# A nanobody against a Bacillus cereus group protein, one mutant at a time

The starting design was a nanobody (VHH) modelled against a mostly helical face of the group-specific protein from the Bacillus cereus group, with CDR2 and CDR3 supplying most of the interface.

Target sequence: MNNVAIQFDSVIAKINEYKEKLKQDLKEIVLENCKTYGEVDKFLLVQIKDANWNNNHFKIMIIGELKAEFEREKNNLSIK

Starting nanobody: EVQLVESGGGLVQPGGSLTLSCAASGFSVSHYILAWYRQAPGKKRELVAGVFDTGNGYYMDSVKGRFTISRDNAKNSVYLQMNSLRAEDTAVYYCAAASLEPDNEDYWGQGTLVTVSS

Computed backbone of the complex, before any changes:
């Protein structure tokens, strides 16, 4: 693999880093505005409807990942 | 017939206050998220504030501390108290009811004009 290919892949990797940072920033906004996982689900539903209305495909994708993260958190809660 | 009817818009000086009201008919608001959106000329519609069925409210950054959303399910209504108004708050304000069921229809009002003029 030559140095040009390594440089190209390094720039691509930065996009993924920015995406993860954005997702964490959005998660903080959700947690600041929601008191329960039920409110999280409702908040994200409204955000998806808005994103669909505006054809904002990047927002749709990011919210989908965030929903999956919150679902994993809910699934890890103890029920005893 | 389902309707959302906004009222309370008008002309106000910077720093002034207005209360917007929205009355729903033809359905109960109690199982909806209620919200206010606004659209200034030449701009996209944007969320201003929303209130969950629990009564917990959420706001866009530029209105936090100045605007308060509230709901009164017994009156089938949602309100927006707007304080410390600025020129950039000038817009048509729309009341909306978002169904908690993903496939169900959301409802929109016709809008009420708020003009903040120095």

Residues are numbered sequentially along each chain, not by an antibody scheme. In CDR2, F52 lay against target C34, E39, K42 and F43, and Y58 covered target N33 and F43. Between them, binder D53 formed a salt bridge with target K42, while T54 and N56 hydrogen-bonded to target E39. CDR1 placed I33 against target K42 and V46.

In CDR3, L100 met target K42, P102 rested on target L45, and S99 and D106 held target K49 through a backbone hydrogen bond and a salt bridge, respectively. Framework R45 lay against target W53.

All structures and outcomes here are computed predictions, and no binding was measured. Each mutant was built on the best design up to that point, the current lead, and compared with it.

## P102I

The predicted effect of P102I on binding was neutral. Proline at this CDR3 position rested against target L45, and isoleucine did the same. Exchanging one nonpolar side chain for another reached no new partner, and the starting design remained the current lead.

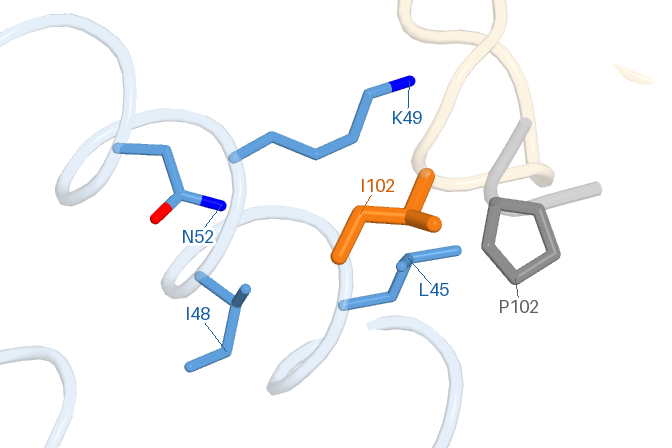
P102I near target L45, I48, K49 and N52, with the old side chain in gray, the new one in orange and target residues in blue. These views use one predicted model apiece and draw its polar contacts as dashes; only those that persist from model to model count as bonds in the text.

## A98I

The consequence of A98I was stronger predicted binding. The alanine, in CDR3, only grazed target V46 and K49, whereas isoleucine settled against both. The larger side chain probably filled space beside the valine and the hydrocarbon stem of the lysine, which is a useful packing surface despite its charged tip. A98I was carried forward.

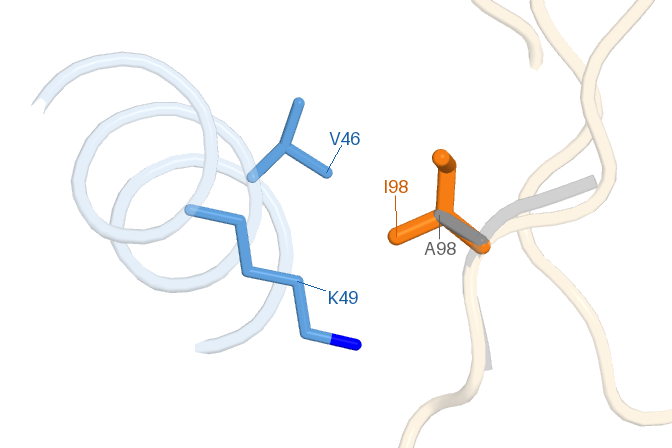
A98I beside target V46 and K49.

## L100F

The L100F mutant, set against the current lead, was predicted to be a stronger binder. Both leucine and phenylalanine lay against target K42, and nearby in CDR3, P102 lost its contact with target L45. The contacts alone do not explain the gain, although a flat ring may cover the lysine stem better than a branched side chain does. The current lead now carried A98I+L100F.

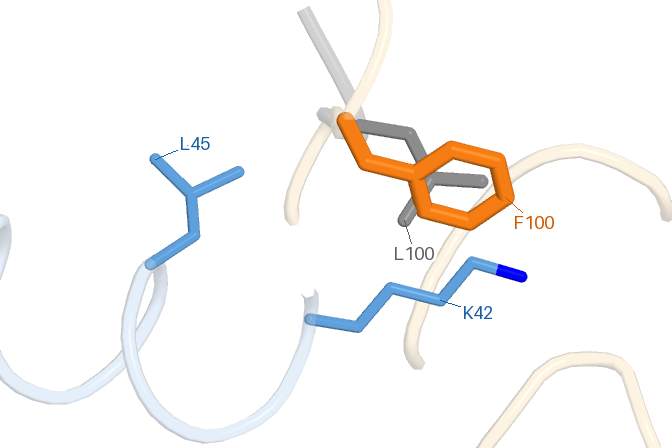
L100F with target K42 and L45.

## E105Q

The effect of E105Q on modelled binding was neutral. Neither glutamate nor glutamine at this CDR3 position made a lasting contact with the target, so removing the charge apparently cost and gained little. The replacement was not kept.

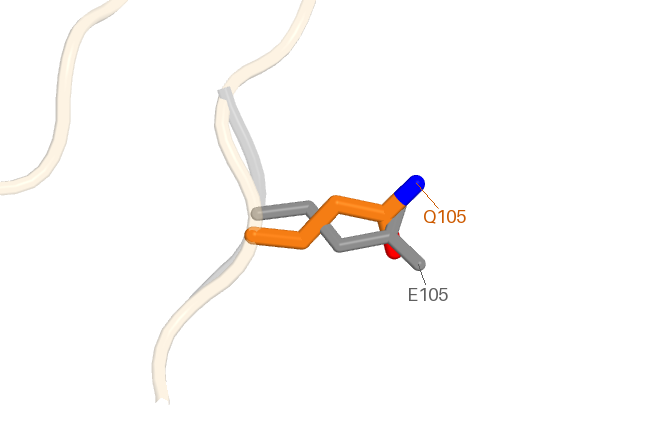
E105Q, with no target residue close enough to be drawn.

## F52L

F52L resulted in greatly weakened predicted binding. The phenylalanine in CDR2 had spanned target C34, E39, K42 and F43, but leucine reached only E39 and K42. Binder D53 gained packing against target K42, while N56 came away from target K35. Framework Y37, which in the current lead touched and hydrogen-bonded to target D50, lost that interaction.

Leucine is hydrophobic too, so the likely problem was size and shape: it could not bridge the target's loop and helix as the ring had. F52 stayed.

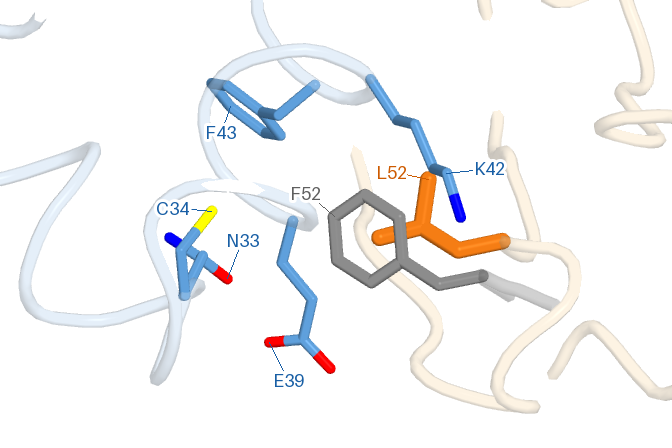
F52L among target N33, C34, E39, K42 and F43.

## Y58L

Compared with the current lead, Y58L was a far weaker binder in the prediction. Leucine kept the tyrosine's partners, target N33 and F43, although binder Y37 again lost its hold on target D50. Since the local partners were unchanged, the quality of the fit may have mattered, with an aromatic ring in CDR2 offering target F43 a broader surface than leucine could. The mutant was set aside.

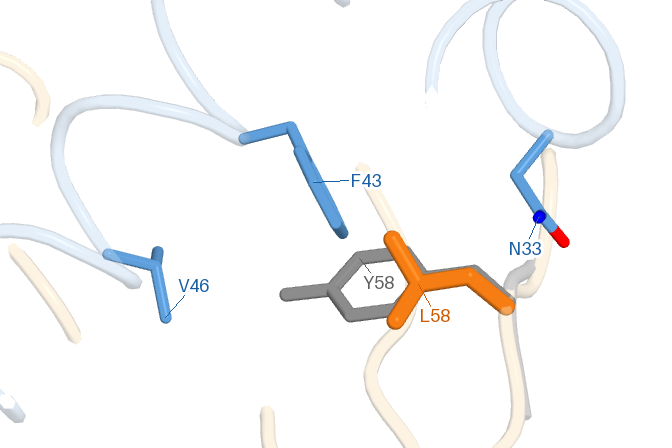
Y58L facing target N33, F43 and V46.

## Y59F

The computed effect of Y59F on binding was neutral. With or without its hydroxyl, this CDR2 ring only brushed target N33. A salt bridge appeared between binder K64 and target E32 but brought no evident benefit, and the current lead was unchanged.

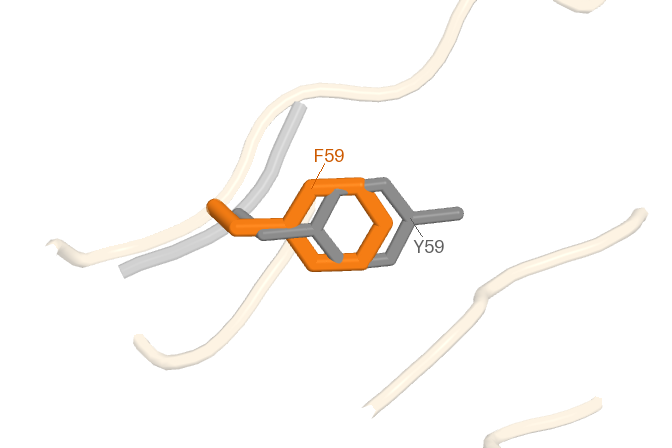
Y59F, with no target residue near enough to appear.

## Y58E

The consequence of Y58E was a large loss of predicted binding. Tyrosine had covered target N33 and F43, but with glutamate the nanobody could not be placed reliably, so no new contacts could be read. A carboxylate is costly to strip of water and would probably be a poor partner for the target's phenyl ring. The replacement was dropped.

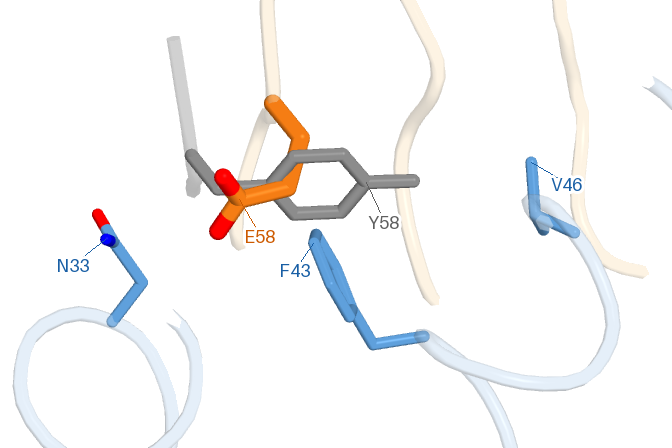
Y58E with target N33, F43 and V46.

## F100Y

The F100Y mutant was predicted to bind about as well as the current lead. Tyrosine lay against target K42 just as phenylalanine had. This suggested that the ring was the useful part and that the added hydroxyl was merely tolerated. F100 was retained.

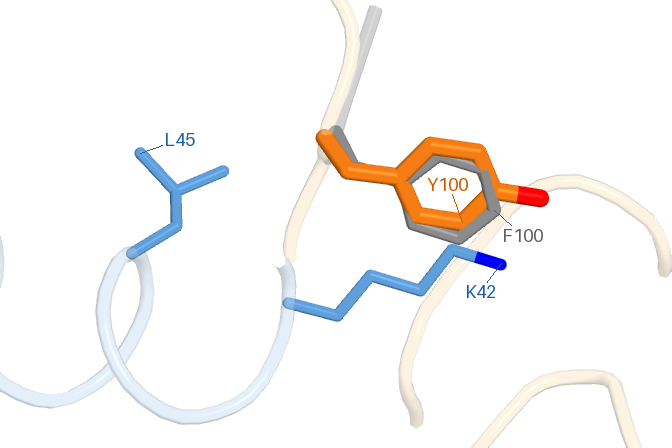
F100Y beside target K42 and L45.

## N56S

The effect of N56S on predicted binding was negative. Asparagine had tied CDR2 to both the target's loop and its helix, hydrogen-bonding to the N33 backbone and to E39 while lying against K35 and E39. Serine kept only the hydrogen bond to E39.

Elsewhere, binder F52 lost target C34 and binder Y37 lost target D50, although the salt bridge from binder K64 to target E32 appeared. Serine was probably too short to stand in for an amide that engaged loop and helix together. N56 stayed.

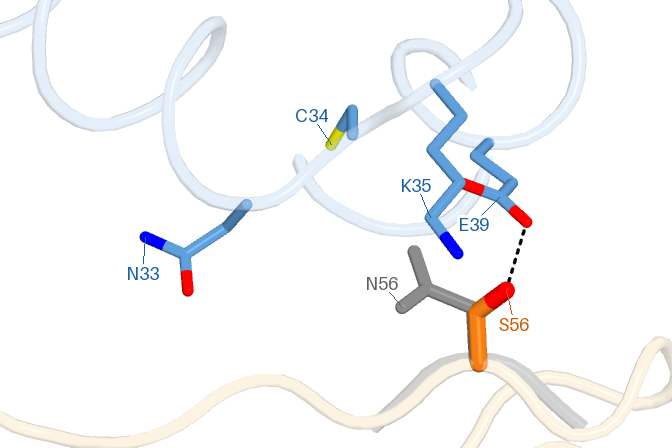
N56S next to target N33, C34, K35 and E39.

## D53I+Y58F

Together, D53I+Y58F led to much weaker modelled binding. Isoleucine at binder position 53 gave up the salt bridge to target K42 and found no stable contact in return. F58 kept the tyrosine's contacts with target N33 and F43 and added V46.

The surrounding interface shifted as well. Binder L47 met target V46, binder Y59 made a backbone hydrogen bond with target N33, and binder K64 paired with target E32. Meanwhile, binder Y37 and F52 lost target D50 and C34, respectively. The missing salt bridge to K42 was a plausible cause of the decline, but the two CDR2 replacements were not tested separately. The pair was not carried forward.

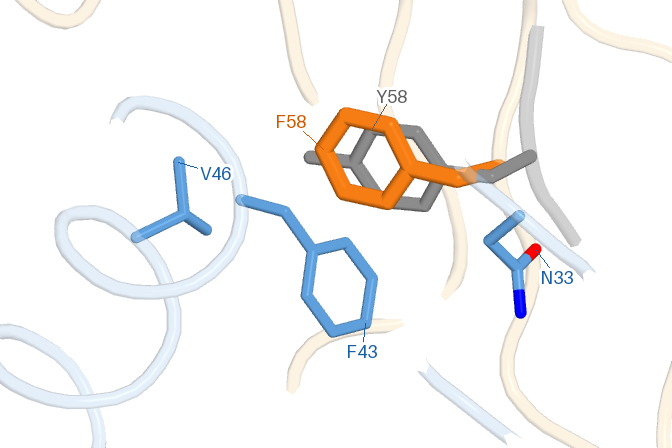
The Y58F replacement of D53I+Y58F, with target N33, F43 and V46.

## F52R

Set against the current lead, F52R was expected to be a far weaker binder. The packing of phenylalanine against target C34, E39, K42 and F43 gave way to a complex too uncertain to interpret. Arginine might seem a partner for target E39, but it would also bring a positive charge next to K42 and put a flexible, strongly hydrated group where a rigid ring had fitted. F52 was retained.

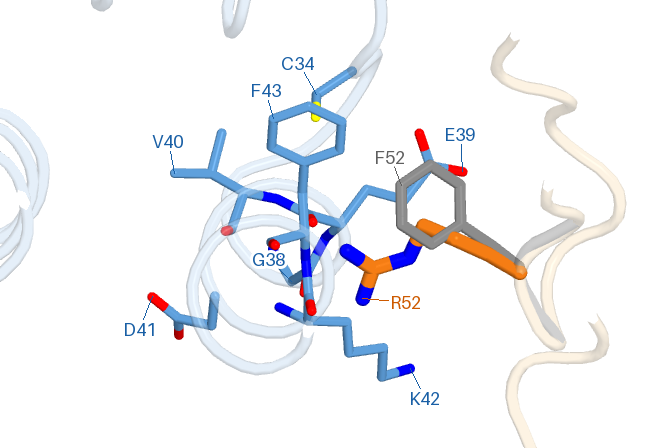
F52R laid onto the earlier design's pose, with target residues including C34, E39, K42 and F43.

## N56L

The predicted effect of N56L on binding was strongly negative. Asparagine had hydrogen-bonded to target E39 and the backbone of target N33, whereas the leucine mutant had no trustworthy placement on the target. Leucine is close to asparagine in size, but its side chain cannot form hydrogen bonds. Taken with N56S, this suggested that the position needed both reach and polarity. The current lead stood.

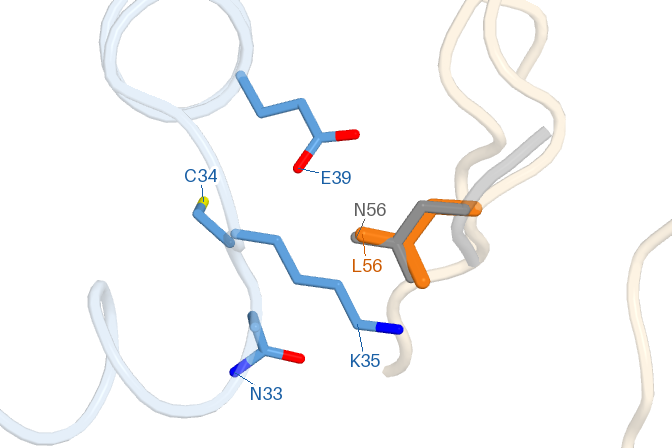
N56L with target N33, C34, K35 and E39.

## Y58F+P102L

The consequence of Y58F+P102L was strengthened binding in the prediction. In CDR2, phenylalanine preserved the contacts with target N33 and F43. In CDR3, where P102 no longer had a steady partner, leucine reached target L45 and K49. That lysine also gained a hydrogen bond from binder S99 and a backbone hydrogen bond from binder E101, perhaps because removing the proline let the loop settle against the helix.

The new contacts clustered in CDR3, but neither replacement was tried alone, so the gain belongs to the pair. Binder Y37 lost target D50 here too, which made that loss an unlikely sole explanation for the earlier declines. The result also pointed toward D53I as the trouble in D53I+Y58F, without proving it. Both Y58F and P102L entered the current lead.

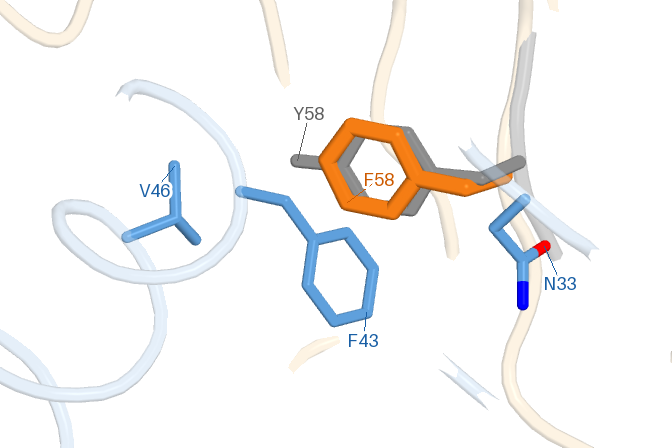
The Y58F replacement of Y58F+P102L, with target N33, F43 and V46.

## F52P+L102V

The F52P+L102V mutant was computed to be a far weaker binder than the current lead. Binder F52 had covered the patch around target F43, and L102 had lain on target L45 and K49, but the mutant gave no dependable arrangement to compare with these. Proline removed the ring and may have distorted CDR2, while valine shortened the CDR3 side chain. The earlier results at position 52 made proline the likelier culprit, although the two effects could not be separated. Neither replacement was kept.

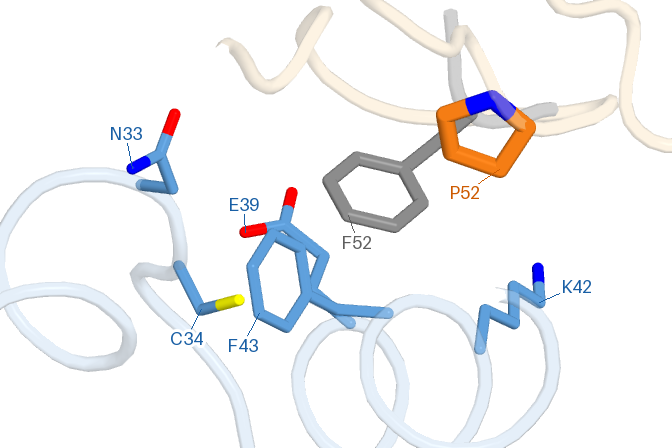
The F52P replacement of F52P+L102V, with target N33, C34, E39, K42 and F43.

## H31D

The effect of H31D on predicted binding was neutral. Neither histidine nor aspartate at this CDR1 position engaged the target consistently, so the new charge apparently had little to act on. The current lead was unchanged.

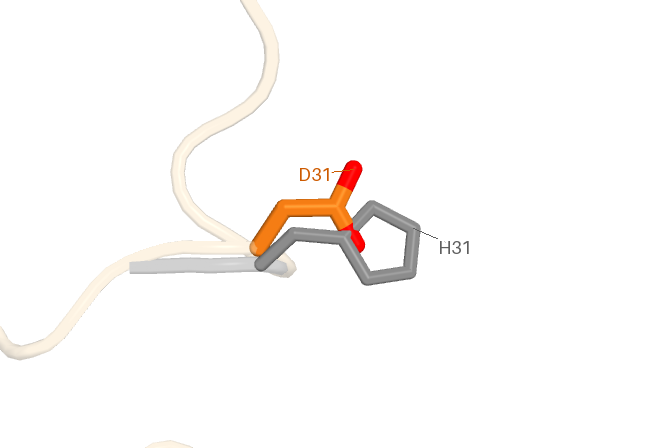
H31D, with no target residue within drawing range.

## The final design

The best design carried Y58F+A98I+L100F+P102L. It was predicted to bind far better than the start, with moderate confidence in the modelled interface.

Final nanobody: EVQLVESGGGLVQPGGSLTLSCAASGFSVSHYILAWYRQAPGKKRELVAGVFDTGNGFYMDSVKGRFTISRDNAKNSVYLQMNSLRAEDTAVYYCAAISFELDNEDYWGQGTLVTVSS

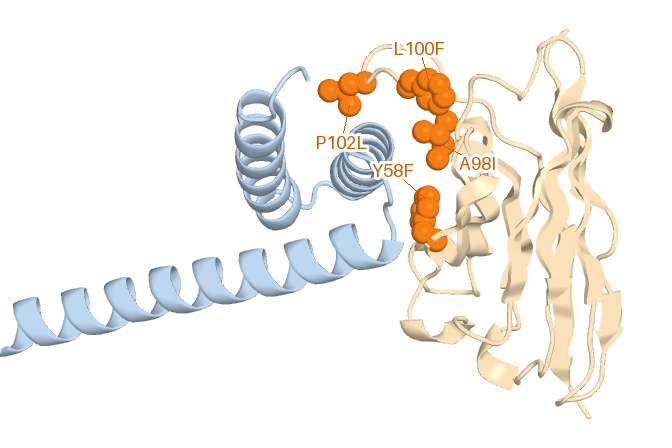
The whole final complex, with the target in pale blue, the binder in pale orange and the side chains that differ from the start as orange spheres.

## What this target wants from a binder

In CDR2, the predictions favored aromatic rings on either side of a set of polar contacts. Binder position 52 did best with phenylalanine against target C34, E39, K42 and F43, and position 58 with tyrosine or phenylalanine over target N33 and F43. Between them, asparagine at 56 linked the target's N33 backbone to E39. The best design also kept D53 paired with target K42 and T54 bonded to target E39.

In CDR3, the predictions favored substantial nonpolar side chains along the target helix: isoleucine at 98 against V46 and K49, an aromatic ring at 100 against K42 and, in combination with Y58F, leucine at 102 against L45 and K49. Binder S99, the E101 backbone and D106 supplied polar partners for target K49. Binder I33 and R45 stayed in contact but were never varied.

The changes the predictions disfavored all involved CDR2: losing the ring at 52 or 58, putting a charge in its place, shortening N56 or making it nonpolar, and probably giving up the D53 salt bridge. The replacements tried at binder positions 31, 59 and 105, which had little or no contact with the target, made no appreciable difference to predicted binding.